The target is a bacterial XXXCH domain-containing protein.

Target sequence: MDFQTLKGNMDEVFERILDKTNHGEQPELKDAQEFVRLCRLLHMQASEEWAAEAEDFAHLAEKFLQVLKEDDLQESIVIVESLDAAKDYCHRMFSL

Starting nanobody, numbered sequentially along the chain: EVQLVESGGGLVQAGGSLRLSCVASGITIGNRFLAWYRQPPGNERDWVATIMRSWEVYADSVKGRFTVSRDNAKNTLYLQMNSLEPEDTATYYCWDGNAIIWGQGTLVTVSS

In silico complex, binder last:
């Protein structure tokens, strides 16, 4: 999967997740699973320049999935807000 | 065991400044997702700022007025709050995204 396709797929999945949490609703489990899979692929493609950030991002996504499986909506929302902040930062700093 | 303890809250006049501290134990804070949240009286908890490694992101309502930072030697997360407004009145909490743990909070009251 090329980088632009990976980025586009991640954006689409995350938009669905973020829409749910912005309305105080539980994200779909399959969307969380797909997002984690895509974050791991991003980390595998990461150059040395941003590999540490990609790893941290993938780890936080894994924590989101863990918390979602535990049915803790409030903590899921908190983690999604941090993922959103991290995604926005990566776009600005690394032209991703 | 990870513990987060906030301090530095208090009463301040509008236009004033405060610096909040969050002392961590059980972890080294340098490589963690750390955030500040606030809960205004009678309202839901709102995100304020996030710090990861050496970068920071802020909620629009606090951009340019608040600065998040950390001191690895003191294992402490800070929130410098300048140009405070009455709507900044809230209990401020620090949060660690790796262990999914909250501090107990510190109250900030901004009088007009």
């Amino acid at each position: 999967m090329d980088f632009q396709t990976l980025k586009g797929n991640m954006d689409e999945v995350f938009e669905r997740i973020l829409d749910k949490t912005n309305h105080g609703e539980q994200p779909e489990l399959k969307d969380a699973q797909e997002f984690v899979r895509l974050c791991r692929l991003l980390h595998m493609q990461a150059s040395e320049e941003w590999a540490a950030e990609a790893e941290d991002f993938a780890h936080l996504a894994e924590k989101f999935l863990q918390v979602l499986k535990e049915d803790d909506l409030q903590e899921s929302i908190v983690i999604v807000e941090s993922l959103d902040a991290a995604k926005d930062y990566c776009h600005r700093m690394f032209s991703l | 065991e990870v513990q987060l303890v906030e301090s530095g809250g208090g009463l301040v006049q509008a236009g004033g400044s405060l610096r909040l501290s969050c002392v961590a134990s059980g972890i080294t804070i340098g490589n963690r997702f750390l955030a500040w949240y606030r809960q205004p009286p009678g309202n839901e908890r709102d995100w304020v700022a996030t710090i990861m490694r050496s970068w920071e992101v802020y909620a629009d309502s606090v951009k340019g007025r608040f600065t998040v930072s950390r001191d690895n030697a003191k294992n402490t997360l800070y929130l410098q709050m300048n140009s405070l407004e009455p709507e900044d009145t809230a209990t401020y909490y620090c949060w660690d995204g790796n262990a999914i743990i909250w501090g107990q909070g510190t109250l900030v009251t901004v009088s007009s």

All structures here are computer models, and every binding outcome is a prediction drawn from them.

The first variant is Gly30Ser/Asn98Phe. The binder's Gly30, in CDR1, has no stable target contact, while Asn98, in CDR3, hydrogen-bonds through its backbone to target Lys63. Following these swaps, the binder is predicted to bind much more tightly. Ser30 also lacks contacts, but Phe98 keeps the bond and lies against target Asp56, His59 and Leu60. The added packing may help, though neither swap is isolated. Both enter the parent sequence, the best design so far.

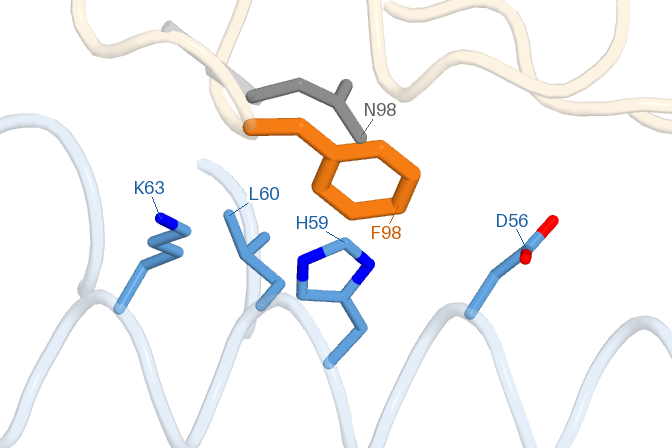
Asn98Phe beside target Asp56, His59, Leu60 and Lys63, with the old side chain gray, the new one orange and target residues blue. Only one of the repeated predictions is pictured each time, with dashes for its possible hydrogen bonds; the text counts only contacts that most of the models share.

Trp55Leu replaces a CDR2 ring that rests on target Glu53. In terms of predicted binding, it leaves the binder on par with the parent sequence, which is retained. Leu55 touches target Tyr89 instead, suggesting that the large ring is dispensable.

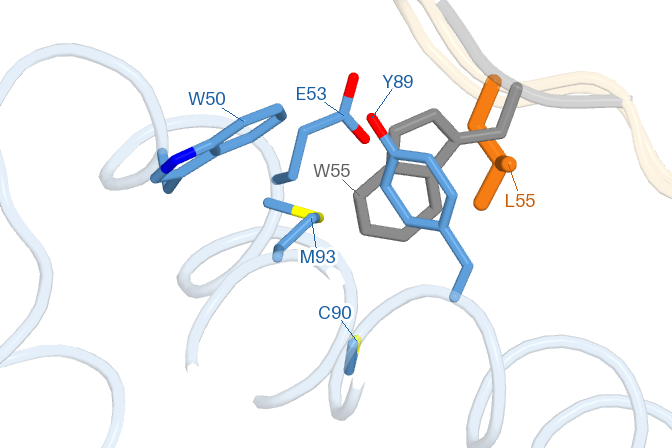
Trp55Leu with target Glu53 and Tyr89.

Trp95Val removes a CDR3 side chain that hydrogen-bonds to target Glu75 and covers Val78, Ile79 and Ser82. The computed verdict is strongly destabilizing for binding. Val95 makes no lasting contact, and the binder shifts on the target. Valine probably cannot reach this largely nonpolar patch, and its side chain cannot hydrogen-bond.

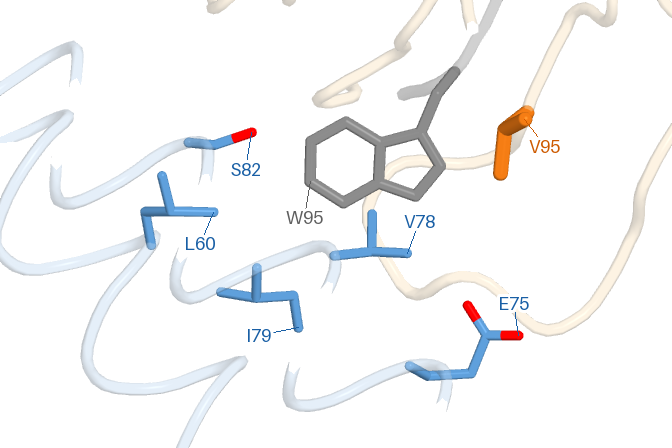
Trp95Val with target Glu75, Val78, Ile79 and Ser82.

Phe33His/Tyr58Arg changes a CDR1 ring touching target Leu60, Ser82 and Ala86, and a CDR2 residue with no steady contact. Modeled binding after these swaps is far worse than that of the parent sequence. His33 keeps only target Leu60, and Arg58 finds no partner. A smaller, more polar ring may suit this site poorly, but Arg58 could share responsibility.

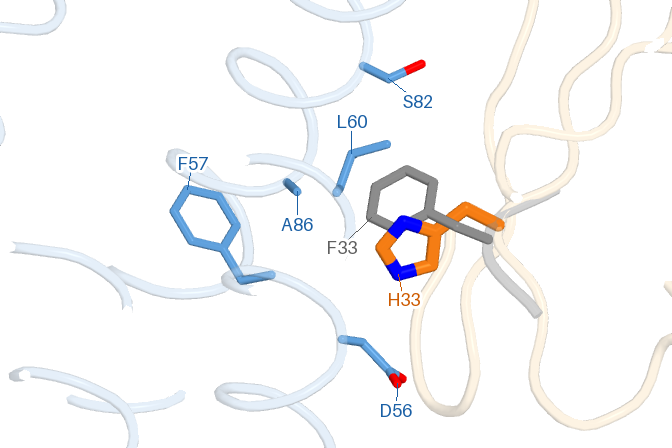
Phe33His with target Leu60, Ser82 and Ala86.

When it comes to Trp55Ala, which cuts the CDR2 ring on target Glu53 down to a methyl group, predicted binding gets better. Ala55 touches target Tyr89, and the binder's Met52 gains contact with target Ala86 and Tyr89. Leucine also reached that tyrosine without benefit, so the advantage may lie in leaving room for neighbors. Ala55 joins the parent sequence.

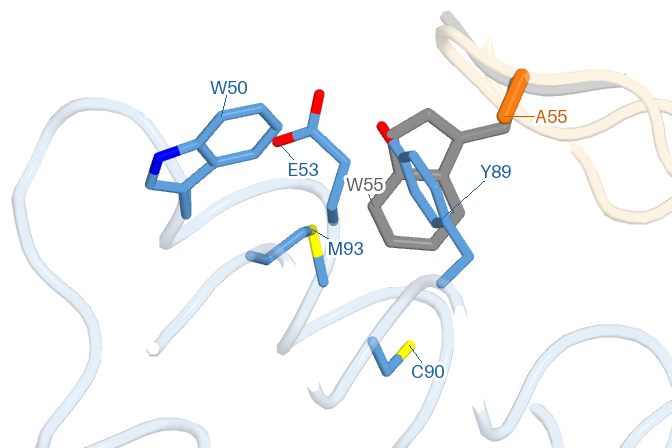
Trp55Ala with target Glu53 and Tyr89.

In Val57Ile/Ile100Leu, the original CDR2 valine touches target Ala85, and the CDR3 isoleucine touches target Lys63, Val67 and Glu75. In summary, the models call this a neutral change, and it is not kept. Ile57 moves to target Tyr89, and Leu100 adds target Ile79 to the existing contacts. The binder's Met52 loses target Ala86 and Tyr89, so gains and losses may cancel.

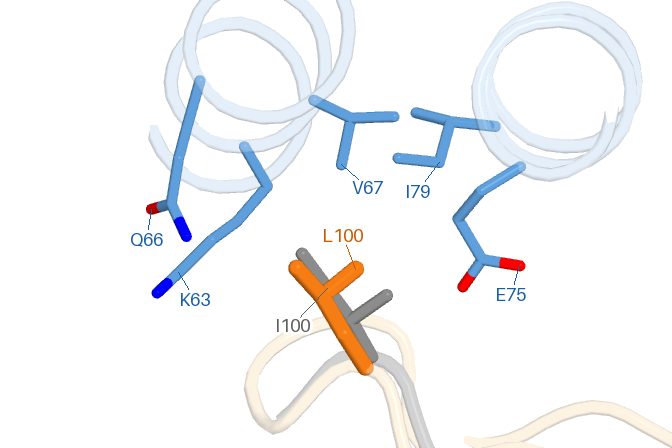
Ile100Leu with target Lys63, Val67, Glu75 and Ile79.

Arg53His alters a CDR2 residue that lies against target Ala52 and forms a salt bridge with Asp56. Following this swap, the binder is expected to bind less tightly. His53 still touches the alanine, but offers the aspartate only a backbone hydrogen bond. Shorter and mostly uncharged, histidine probably cannot replace the charge pairing.

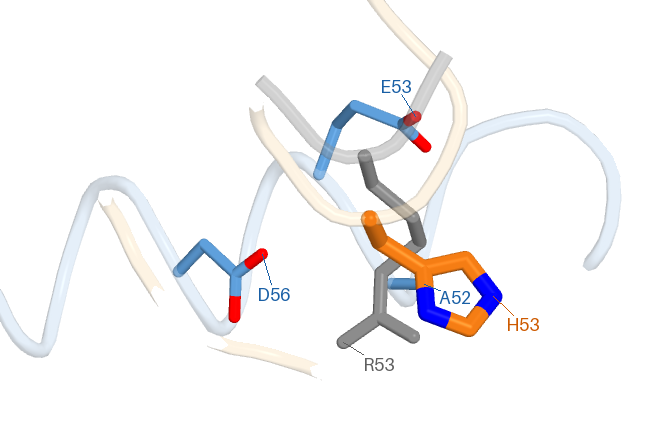
Arg53His with target Ala52, Glu53 and Asp56.

Phe98Ser takes away the CDR3 ring on target Asp56, His59 and Leu60. For predicted binding, this makes the binder superior to the parent sequence. Ser98 retains the backbone bond to target Lys63. Elsewhere, the binder's Thr50 now touches and hydrogen-bonds to target Ser82, and its Tyr37 meets target Glu81. The ring thus appears optional, and slight resettling may explain the gain. Ser98 is carried forward.

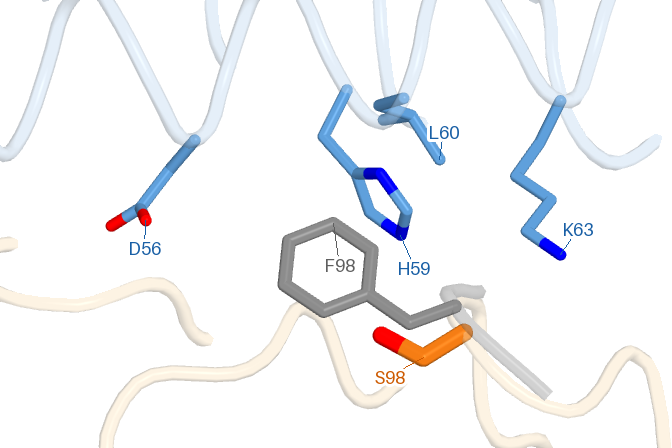
Phe98Ser with target Asp56, His59, Leu60 and Lys63.

Ile100Leu comes alone here, with the isoleucine now touching target Lys63, Glu75 and Ile79. The predicted effect on binding is severely destabilizing. Leu100 loses target Glu75, while the binder's Tyr37 trades target Glu81 for Ser82 and its Thr50 loses its hydrogen bond. Branching seems to matter in this background, although the earlier parent sequence tolerated leucine alongside Ile57.

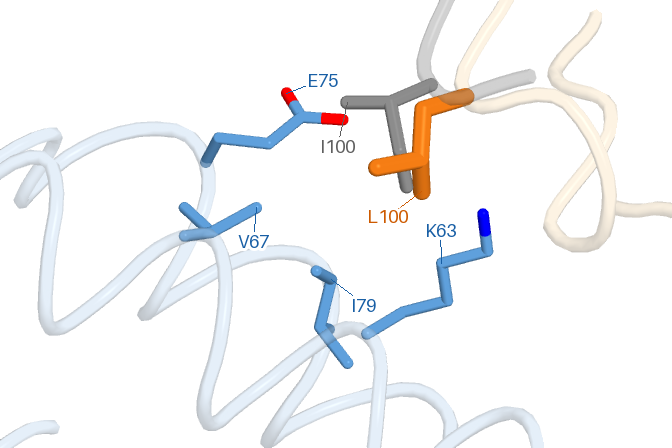
Ile100Leu with target Lys63, Val67, Glu75 and Ile79.

Phe33Lys puts a flexible, charged chain where the CDR1 ring contacts target Asp56, Leu60 and Ala86. Predicted binding is much worse than that of the parent sequence. No reliable binding arrangement emerges, so new contacts are unknown. Despite the nearby aspartate, the site probably favors a hydrophobic ring, consistent with the histidine variant.

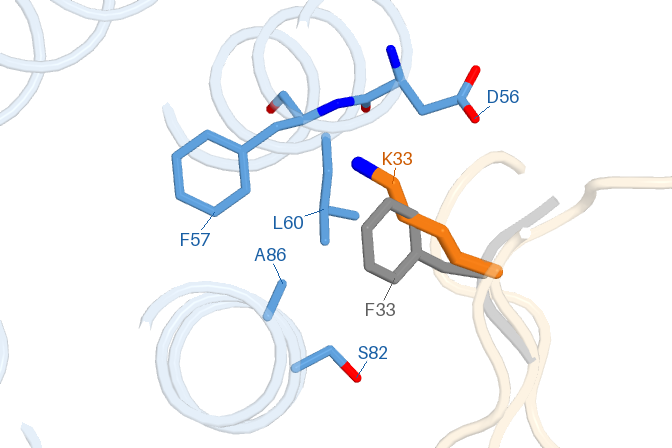
Phe33Lys, overlaid on the earlier design's pose, with target Asp56, Phe57, Leu60 and Ala86.

Ser98Phe/Ile100Leu changes the CDR3 residues that bond to target Lys63 and pack against Lys63, Glu75 and Ile79, respectively. With this pair, modeled binding gets worse. Phe98 regains target Asp56, His59 and Leu60, while Leu100 picks up target Val67 but again misses Glu75. The drop is milder than with leucine alone, so the ring may partly compensate.

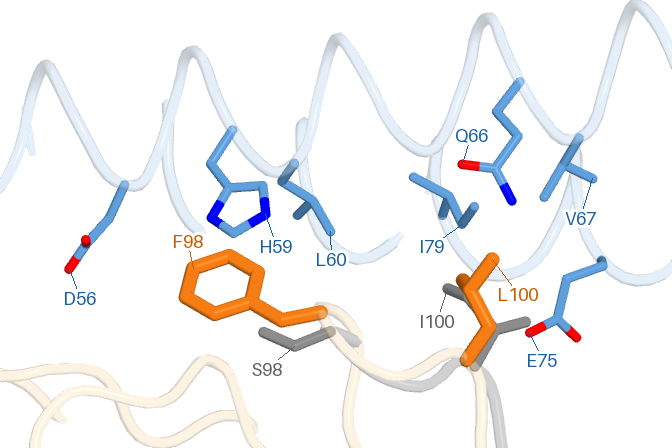
Ser98Phe/Ile100Leu with target Asp56, His59, Leu60, Val67, Glu75 and Ile79.

Trp95Phe keeps an aromatic group at the CDR3 position that bonds to target Glu75 and covers Val78, Ile79 and Ser82. The prediction amounts to a major setback. The variant cannot be placed on the target with confidence. Taken with valine, this suggests a need for tryptophan's breadth, its ring NH, or both.

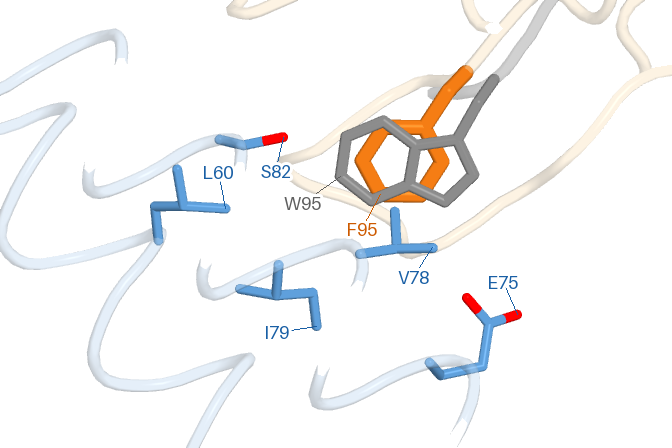
Trp95Phe with target Glu75, Val78, Ile79 and Ser82.

Thr50Trp enlarges a CDR2 residue that touches and hydrogen-bonds to target Ser82. After this swap, the binder is predicted to hold the target far less tightly. Modeling yields no dependable complex. The bulky ring probably crowds the target helix, and the threonine hydroxyl is gone too.

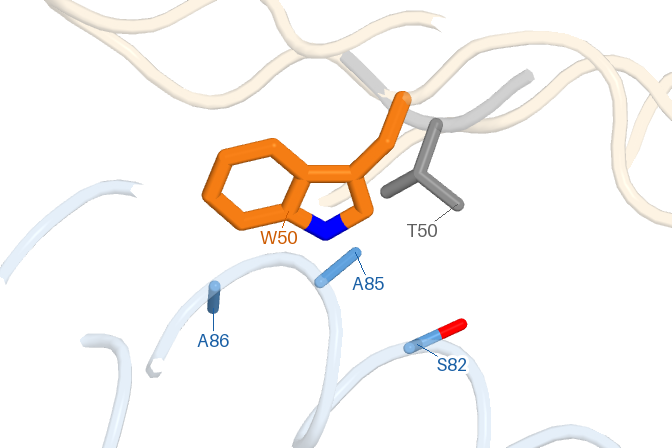
Thr50Trp with target Ser82, Ala85 and Ala86.

Val57Ile/Ile100Leu returns, now alongside Ser98. The binder's Val57 touches target Ala85, and its Ile100 touches target Lys63, Glu75 and Ile79. In computed binding, this variant is far inferior to the parent sequence. Ile57 adds target Tyr89, but Leu100 loses target Glu75. Leucine alone suffices for a large drop, making it the likely cause. The same pair was neutral alongside Phe98, so background matters.

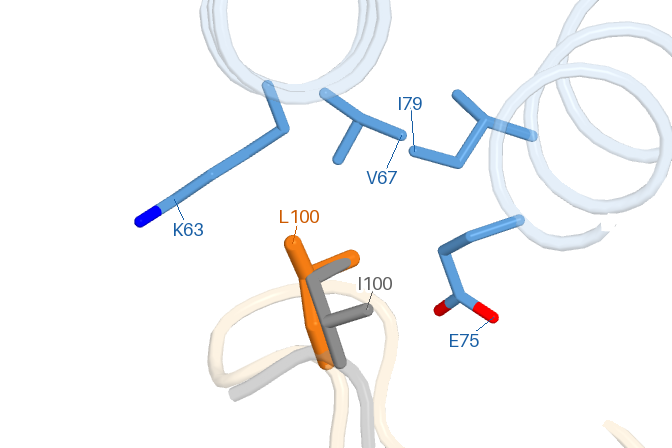
Ile100Leu with target Lys63, Val67, Glu75 and Ile79.

Val57Leu/Ser98Phe replaces the CDR2 valine on target Ala85 and the CDR3 serine whose backbone bonds to target Lys63. The modeled verdict is neutral for binding, and the parent sequence stands. Leu57 moves to target Ala86 and Tyr89, and Phe98 restores its usual packing. The binder's Tyr37 loses target Glu81, perhaps offsetting these additions.

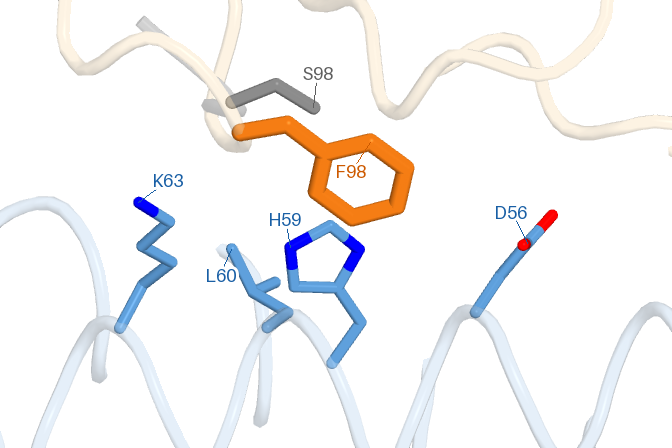
Ser98Phe with target Asp56, His59, Leu60 and Lys63.

Glu56Thr/Ser98Phe pairs the same CDR3 swap, at the residue bonded to target Lys63, with one at a CDR2 glutamate lacking stable contacts. Predicted binding is better than that of the parent sequence, and both swaps are kept. Phe98 again covers target Asp56, His59 and Leu60, while Thr56 has no steady partner. Removing a negative charge may help against this acidic target, but the contacts do not explain the gain, and neither swap is isolated.

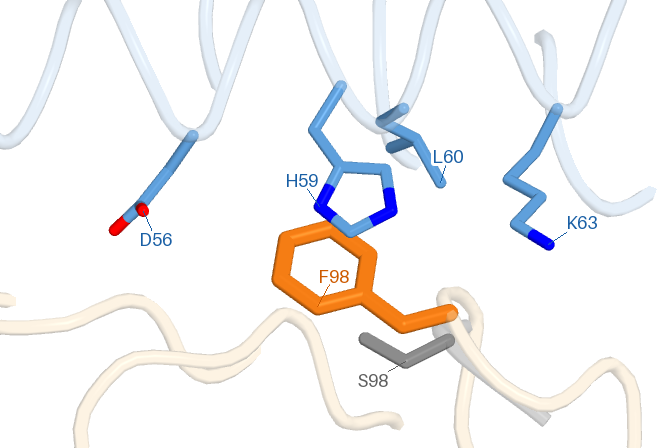
Ser98Phe with target Asp56, His59, Leu60 and Lys63.

The best design overall is Gly30Ser/Trp55Ala/Glu56Thr/Asn98Phe. It is predicted to bind far better than the starting nanobody, with a confidently modeled interface.

Final sequence: EVQLVESGGGLVQAGGSLRLSCVASGITISNRFLAWYRQPPGNERDWVATIMRSATVYADSVKGRFTVSRDNAKNTLYLQMNSLEPEDTATYYCWDGFAIIWGQGTLVTVSS

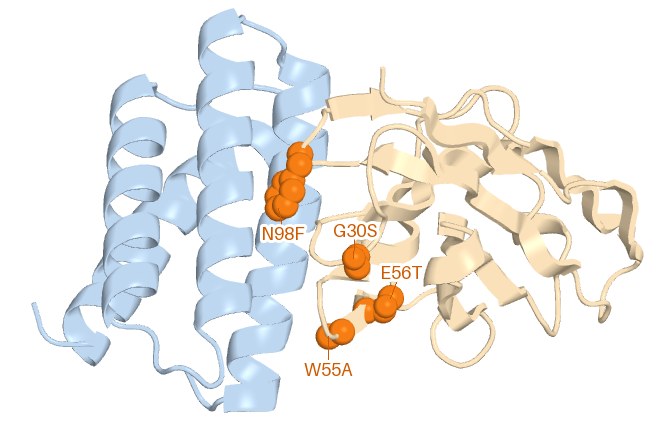
The final complex, with the target pale blue, the binder pale orange and side chains that differ from the start as orange spheres.

The predictions favor a binder that covers the target's helical face with closely fitting hydrophobic groups and well-placed polar partners. They favor Trp95 against target Glu75, Val78 and Ile79, and Phe33 against target Leu60 and Ala86. Target Asp56 is best served by the positive Arg53, and target Ser82 by the compact, hydroxyl-bearing Thr50. Near target Tyr89, a small residue at binder position 55 does best, while isoleucine is the safer choice at 100.

Binder position 98 is more permissive. Its backbone bonds to target Lys63 with every side chain tried, and the value of phenylalanine appears to depend on the other swaps. Framework residues Tyr37, Trp47 and Trp102 also contact the target but remain untested.

The models argue against shrinking Trp95, putting a charge at 33, adding bulk at 50 or giving up the salt bridge at 53. Enlarging Val57 shows no benefit in the combinations tried, and even a conservative swap such as Ile100Leu needs rechecking whenever the parent sequence changes.